The target was a DUF317 domain-containing protein from Streptomyces.

Target sequence: MLLDPPGLLRPELLPHWPYARAVDQALNQRGIPPGTVRAGHTGREHGQTMYLALTWDVSRCAGPGGIRLTWQDDTGWAYTFLGPGHARPRKPLAALHRTFADPNDIADVADHLVLSRRLLSGERVREWSEASTVRAAIDAFRRWPTG

Starting minibinder sequence: SRAEDKRELRKTSKENKALNKRFFELMGELKAVEAAGSSPALLARAESIAKEMQGLLKRMTPKMMKIEALEKKLAQ

The predicted pose of the binder on its target:
């Protein structure tokens, strides 16, 4: 669940922002930049799950609608097809085995979805090189509840 | 030794908790400054607060890695 408190936190102050930058850079280098990149977290009452949302509207995609990739620090990457008159369920990107999947592997998966509306099969097992650092930053961010 | 590890864990945890507390105090101040307006002085204040918060997060990260390594070691 997404919480948007007043005075929206600047995304560069979030512990997972370096991952958002790395993924966005890989997508740009592949020639498929998303239209929007959002980073946030749930509230403390919901465990402060870190998330990313990357959206390509219909003008950026093959086929009849847009695509959204989402990431959560506990469950990893998922996708959704966007359409004008219906909501589609979010589905896991099974090809991406790591929660912190390597940005180039994400770009491979996104390339097929954005340009062909097809899911890559097979295993993508590479972990992003800074994953352990960012995991620690997330833990430091949420370890001590504030009063 | 195990005793030395426990003492270091307590010390590093206390340090990181203080940094975390400061980080969230600054978050509240940043929200207040941003809500107050967008004069040049307020914008400069907001940028200074944001820079300090980024520095705190960078300082907390290696301490958290140390805490987690010590917790793992002591759990054996």
């Amino acid at each position: 669940m997404l919480l948007d408190p007043p005075g929206l936190l600047r995304p560069e102050l979030l512990p997972h922002w370096p991952y958002a930058r790395a993924v966005d850079q890989a997508l740009n280098q592949r020639g498929i930049p998303p239209g929007t990149v959002r980073a946030g977290h749930t509230g403390r009452e919901h465990g402060q799950t870190m998330y990313l949302a990357l959206t390509w509207d219909v003008s950026r995609c093959a086929g009849p609608g847009g695509i959204r990739l989402t990431w959560q620090d506990d469950t990893g990457w998922a996708y959704t097809f966007l359409g004008p008159g219906h909501a589609r369920p979010r589905k896991p990107l099974a090809a991406l085995h790591r929660t912190f999947a390597d940005p180039n592997d994400i770009a491979d998966v996104a390339d097929h979805l954005v340009l062909s509306r097809r899911l890559l099969s097979g295993e993508r097992v590479r972990e992003w090189s800074e994953a352990s650092t960012v995991r620690a930053a997330i833990d430091a961010f949420r370890r001590w509840p504030t009063g | 030794s195990r005793a030395e590890d426990k003492r270091e864990l307590r010390k590093t945890s206390k340090e990181n908790k203080a940094l975390n507390k400061r980080f969230f105090e600054l978050m509240g101040e940043l929200k207040a400054v941003e809500a107050a307006g967008s004069s040049p002085a307020l914008l400069a204040r907001a940028e200074s607060i944001a820079k300090e918060m980024q520095g705190l997060l960078k300082r907390m990260t290696p301490k958290m890695m140390k805490i987690e390594a010590l917790e793992k070691k002591l759990a054996q």

All structures and binding outcomes here were predicted computationally, and none was measured.

## Variant 1

The starting design, the first template, received glutamate in place of Lys31 (helix 1) and serine in place of Leu57 (helix 2). Lys31 had grazed target Pro6 and Gly7, while Leu57 had rested against target Pro15. The variant was expected to bind far more weakly than the template and was dropped. It had no reliable modelled placement, possibly because serine was too small and polar to cover the proline.

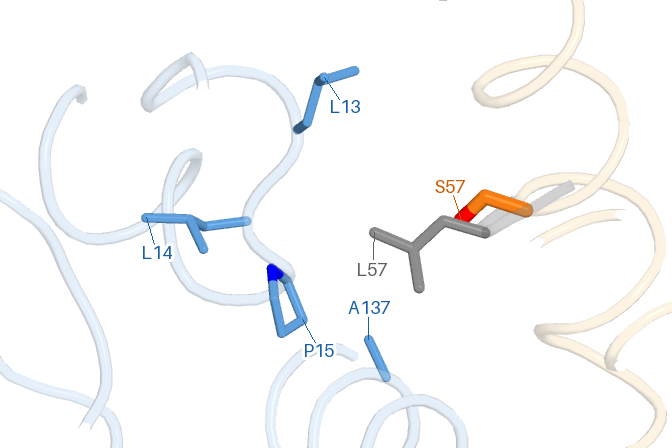
Serine in place of Leu57, overlaid on the template's pose near target Leu13, Leu14 and Pro15, with the old side chain gray, the new one orange and target residues blue. Here and below, any dashes link polar atoms that lie close in one sampled model; a bond that most other predictions lack is treated as absent in the text.

## Variant 2

Helix 1 took histidine in place of Asn20 and tyrosine in place of Phe23. Asn20 had hydrogen-bonded to the backbone of target Ala140 and Phe141 and touched Trp144; Phe23 had leaned on Phe141. The mutations were predicted to make a better binder, and this became the template.

His20 lay against target Phe141 and Trp144 and hydrogen-bonded to the backbone of both, suggesting that a polar ring suited this aromatic patch. Tyr23 kept the Phe141 contact and added a hydrogen bond to the backbone of target Leu13. The comparison did not separate their contributions.

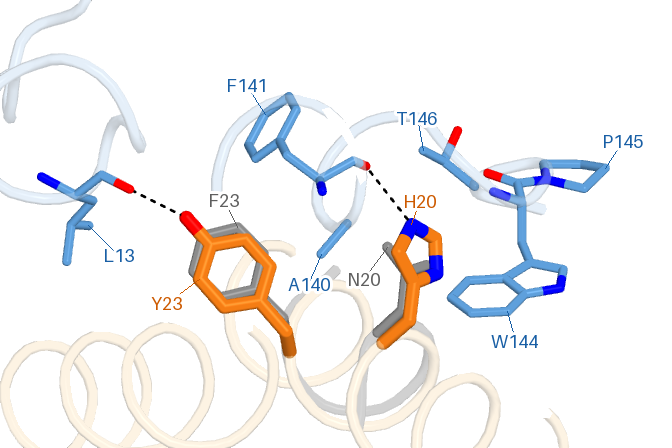
Histidine in place of Asn20 and tyrosine in place of Phe23, with target Leu13, Phe141 and Trp144.

## Variant 3

Valine went in place of His20, the partner of target Phe141 and Trp144, and isoleucine in place of Met65, which had met target Ala136 from helix 2. Per the model, the pair probably impaired recognition severely, and the template stood. No dependable complex emerged, perhaps because valine's side chain could not form histidine's hydrogen bonds.

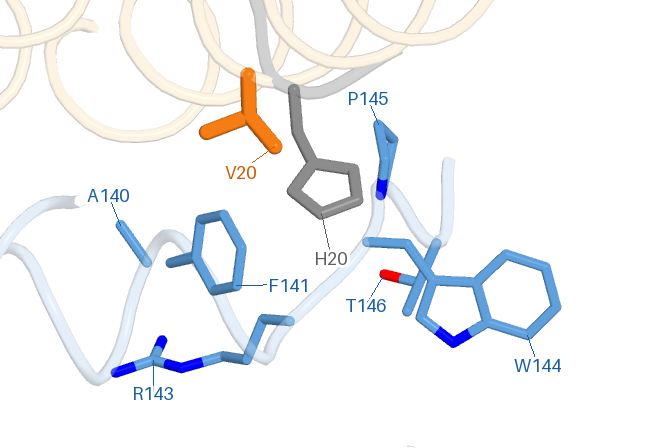
Valine in place of His20, near target Ala140, Phe141 and Trp144.

## Variant 4

Helix 2 received lysine in place of Pro62, which had no lasting target contact, and glutamine in place of Glu68, which had pressed against the similarly charged target Asp139. Predicted affinity was higher than the template's, and both mutations were carried forward.

Gln68 hydrogen-bonded to target Asp139 and touched Ala136, while binder Ser13 and Thr61 picked up target Trp144 and Ala136, respectively. Trading repulsion for a hydrogen bond plausibly helped. Lys62 made no consistent contact, although removing proline may have steadied the helix.

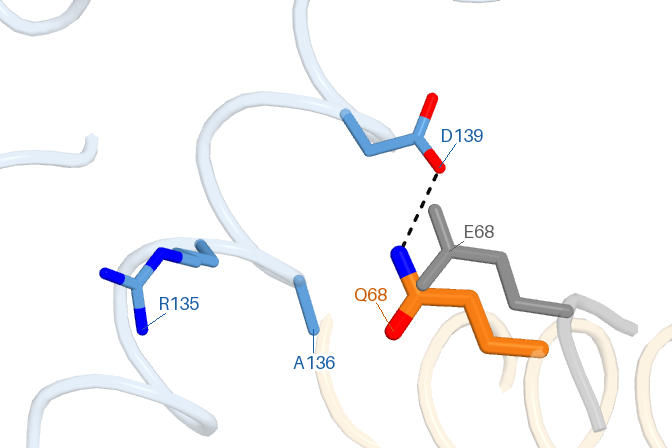
Glutamine in place of Glu68, with target Arg135, Ala136 and Asp139.

## Variant 5

Valine in place of His20 was paired with phenylalanine in place of Met53 (helix 2). The histidine had held target Phe141 and Trp144, and the methionine had touched target Leu13. Of the two designs, the template was by far the better predicted binder and was kept. The variant could not be placed reliably; the recurring valine cast suspicion on losing His20 without isolating it.

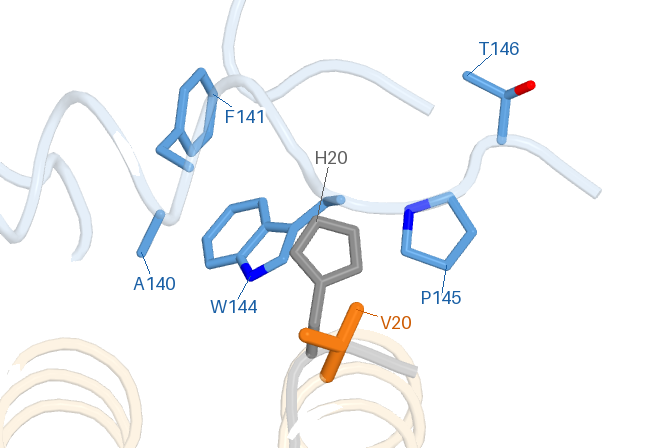
Valine in place of His20, beside target Phe141, Trp144 and Pro145.

## Variant 6

Helix 2 took lysine in place of Gln54 and asparagine in place of Leu57, which had contacted target Glu12 and Pro15, respectively. Much weaker binding was expected than with the template, so neither was kept. Lys54 touched target Glu12 and Leu13, and Asn57 hydrogen-bonded to the Leu13 backbone but left Pro15. Binder Ser13 and His20 also lost some packing. The new polar bond apparently could not replace nonpolar cover over the proline.

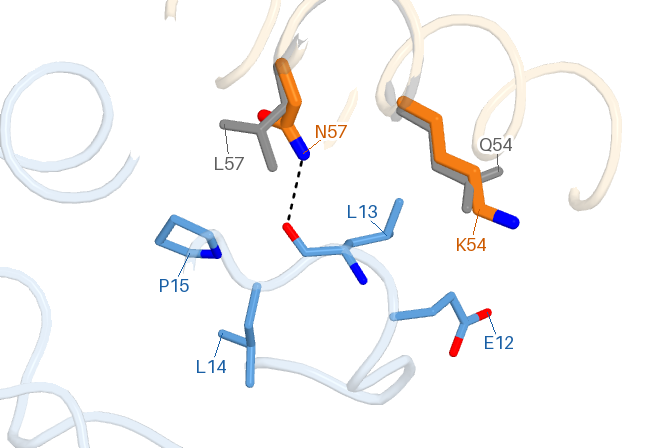
Lysine in place of Gln54 and asparagine in place of Leu57, with target Glu12, Leu13 and Pro15.

## Variant 7

Phenylalanine returned in place of Tyr23, partner of target Leu13 and Phe141, alongside aspartate in place of Glu47 (helix 2), which had formed a salt bridge with target Arg10. Binding was predicted to be essentially unchanged, and the template stayed. Asp47 preserved the bridge, and Phe23 still met Phe141. The tyrosine's hydrogen bond therefore seemed dispensable, hinting that His20 had mattered more in variant 2.

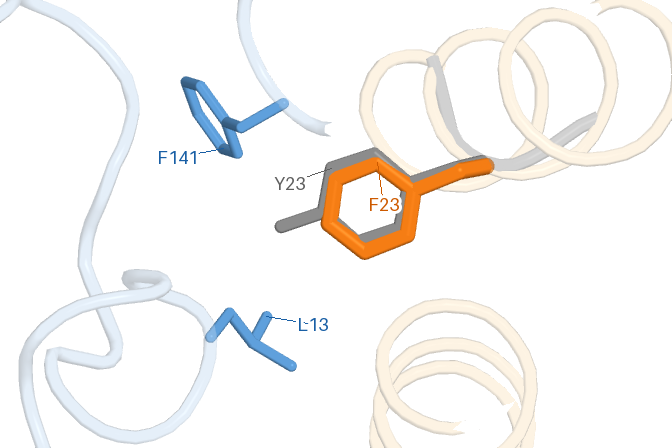
Phenylalanine in place of Tyr23, with target Leu13 and Phe141.

## Variant 8

Tyrosine went in place of Phe24 (helix 1), which had nestled against target Phe141 and Thr146, and leucine in place of Glu47, the partner of target Arg10. Modelled recognition suffered greatly, and the variant was dropped. Tyr24 kept Thr146 but exchanged packing against Phe141 for a backbone hydrogen bond, while Leu47 scarcely reached Arg10. Losing either the aromatic packing or the salt bridge could have been responsible.

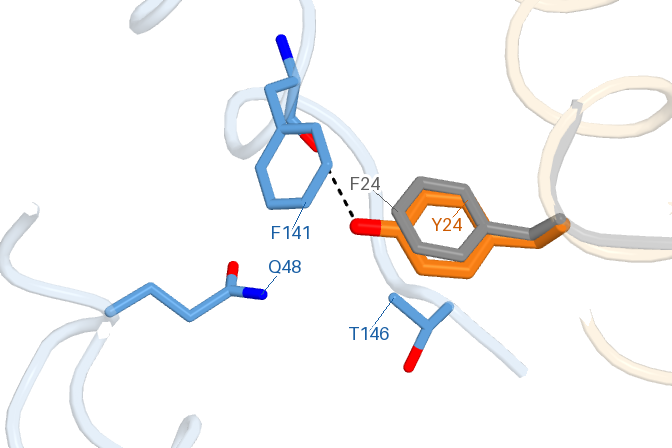
Tyrosine in place of Phe24, with target Gln48, Phe141 and Thr146.

## Variant 9

Helix 1 received leucine in place of Lys17 and glutamate in place of His20. Both old residues had lain against target Trp144, and His20 against Phe141 too. Computed affinity fell far below that of the template, which was retained. No trustworthy arrangement was found, perhaps because two partners of the tryptophan changed together.

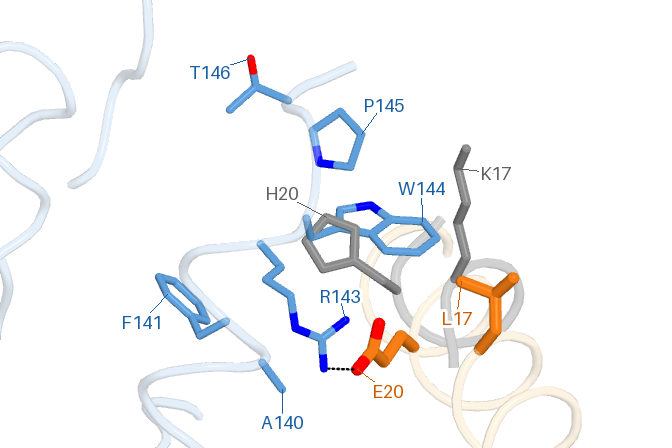
Leucine in place of Lys17 and glutamate in place of His20, near target Phe141, Arg143 and Trp144.

## Variant 10

Helix 2 took leucine in place of Ala50, which had touched target Arg10, and asparagine in place of Gln68, partner of target Ala136 and Asp139. The template remained the better predicted binder by a wide margin. Leu50 contacted target Arg10 and Leu13, but binder Glu47 lost its salt bridge, and Asn68 hardly reached Asp139. Leucine may have crowded the arginine, while asparagine seemed too short to keep the hydrogen bond.

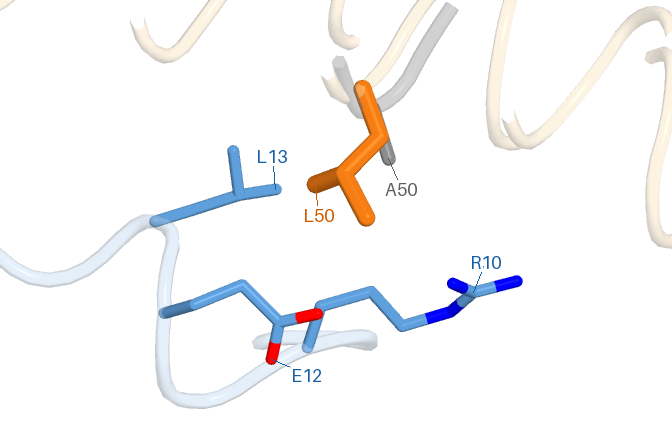
Leucine in place of Ala50, with target Arg10, Glu12 and Leu13.

## Variant 11

Glutamine went in place of Ala46 and lysine in place of Met65, both on helix 2. In the template, Ala46 had skimmed target Arg10 and Met65 had rested on target Thr133. The variant was expected to bind about as tightly and was not adopted. Gln46 hydrogen-bonded to Arg10 and Lys65 to Thr133, bonds that perhaps merely replaced those to water.

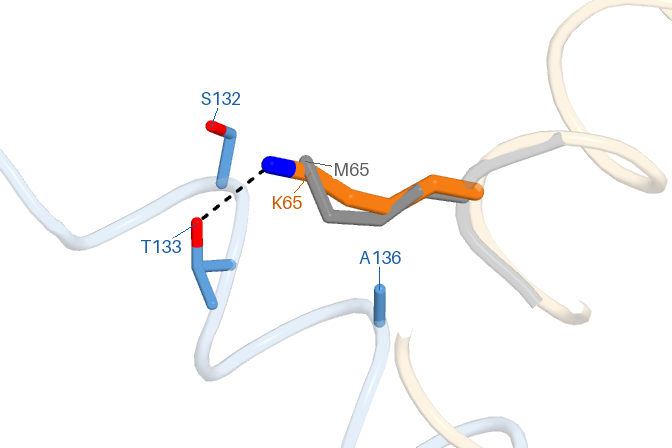
Lysine in place of Met65, with target Ser132, Thr133 and Ala136.

## Variant 12

Helix 1 received aspartate in place of Asn16, which had brushed target Ala140 and Trp144, and arginine in place of Lys17, which had lain along Trp144. The pair was predicted to make a poorer binder and was discarded. Asp16 hydrogen-bonded to Trp144 and Arg17 stayed against it, so the contacts did not explain the decline.

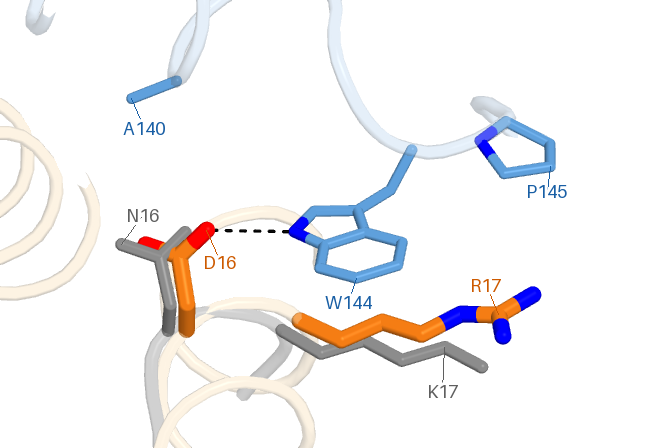
Aspartate in place of Asn16 and arginine in place of Lys17, with target Ala140, Trp144 and Pro145.

## Variant 13

Isoleucine in place of Lys17 and methionine in place of His20 changed two partners of target Trp144. Per the model, recognition was probably much impaired, and the template stood. Ile17 only grazed target Pro145, while Met20 touched target Arg143 and Trp144 without hydrogen bonding. Binder Lys21 and Phe24 now met Trp144, but such packing apparently could not substitute for the original contacts.

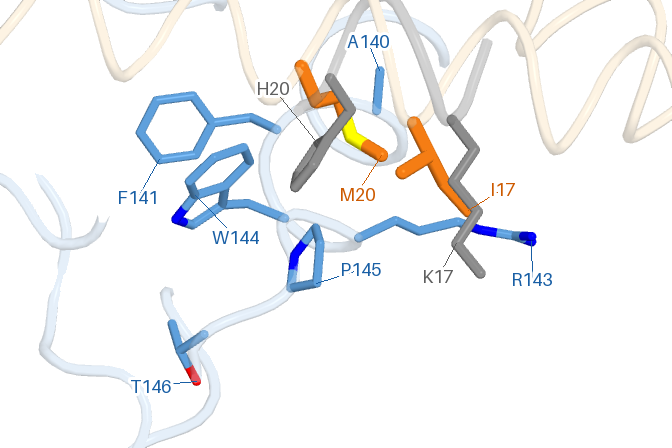
Isoleucine in place of Lys17 and methionine in place of His20, with target Arg143, Trp144 and Pro145.

## Variant 14

Asparagine went in place of Lys31, marginally in contact with target Gly7, and methionine in place of Leu57, which had covered target Pro15. Predicted affinity was similar, and the template was unchanged. Asn31 hydrogen-bonded to the Gly7 backbone, and Met57 still covered Pro15. Alongside variants 1 and 6, this suggested that position 57 needed a sizeable nonpolar side chain.

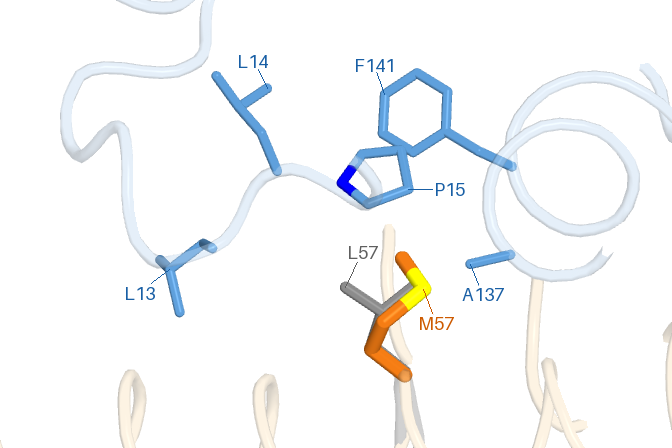
Methionine in place of Leu57, with target Leu13, Pro15 and Phe141.

## Variant 15

Glutamate was put in place of both His20, partner of target Phe141 and Trp144, and Leu43 (helix 2), which had no persistent target contact. The better predicted binder was by far the template, which stayed. No credible binding geometry emerged. Glutamate probably could not reproduce histidine's ring packing and hydrogen bonds, though Glu43 might also have disturbed the fold.

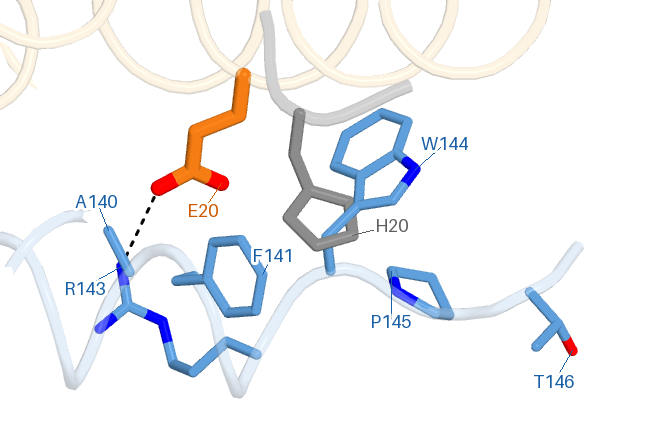
Glutamate in place of His20, near target Ala140, Phe141 and Trp144.

## Variant 16

Helix 1 took isoleucine in place of Lys17, which had flanked target Trp144, and tryptophan in place of Glu34, which had formed a salt bridge with target Arg10. Far weaker binding was expected, and the variant was dropped. Its placement was uncertain, possibly because both ends of the interface were disturbed at once.

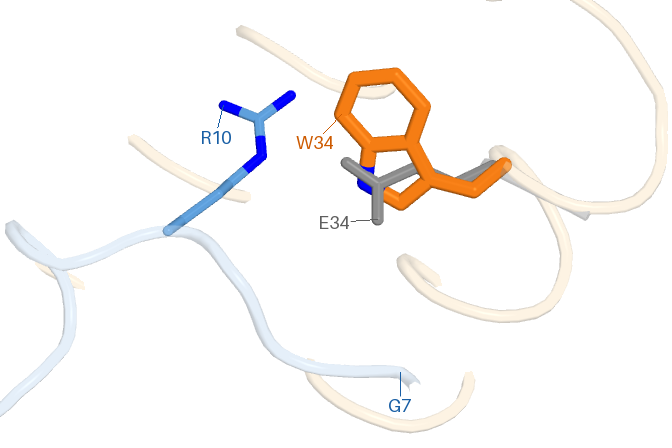
Tryptophan in place of Glu34, overlaid on the template's pose near target Gly7 and Arg10.

## Variant 17

Helix 2 received serine in place of Met53 and phenylalanine in place of Met65, which had touched target Leu13 and Thr133, respectively. The mutations were predicted to leave a poorer binder and were not kept. Ser53 scarcely reached Leu13, while Phe65 spread across target Ser132, Thr133 and Ala136. Binder Gln68 lost Ala136, and Ala50 lost target Arg10. These losses may have outweighed the ring's added contacts.

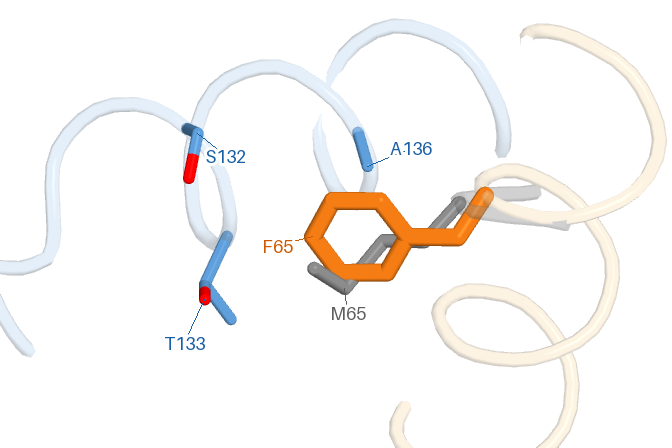
Phenylalanine in place of Met65, with target Ser132, Thr133 and Ala136.

## Final design

Variant 4 was the best overall, predicted to bind far better than the starting design. It carried His20, Tyr23, Lys62 and Gln68.

Final sequence: SRAEDKRELRKTSKENKALHKRYFELMGELKAVEAAGSSPALLARAESIAKEMQGLLKRMTKKMMKIQALEKKLAQ

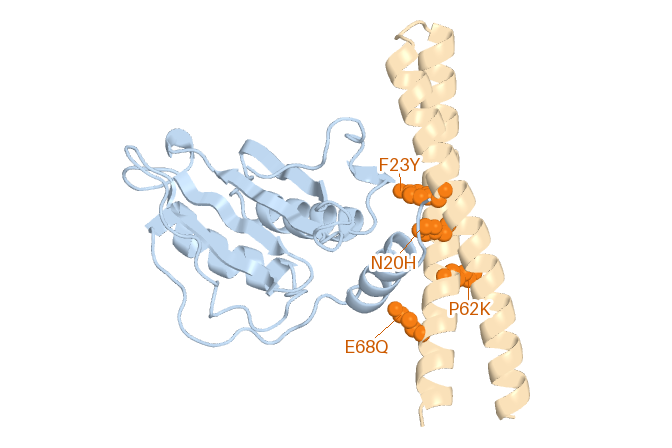
The whole final complex, with the target pale blue, the binder pale orange and side chains that differ from the start as orange spheres.

## What the predictions favored

Because mutations came in pairs, preferences at single positions remained inferences. Around target Phe141 and Trp144, the predictions favored histidine at binder position 20, combining ring packing with backbone hydrogen bonds. It was supported by Lys17, Phe24 and either tyrosine or phenylalanine at 23. Every variant replacing His20 or Lys17 fared worse.

Target Leu13 and Pro15 were best served by nonpolar side chains: methionine at binder position 53 and leucine or methionine at 57. Target Arg10 favored acidic partners at 34 and 47, with a small residue at 50. Opposite target Asp139, the preference was for glutamine at 68, neutral and long enough to hydrogen-bond.

The predictions argued against small polar residues over the nonpolar patch, bulk or lost acidic charge beside target Arg10, and negative charge facing target Asp139. Extra hydrogen bonds from binder positions 31, 46 and 65 brought no evident gain.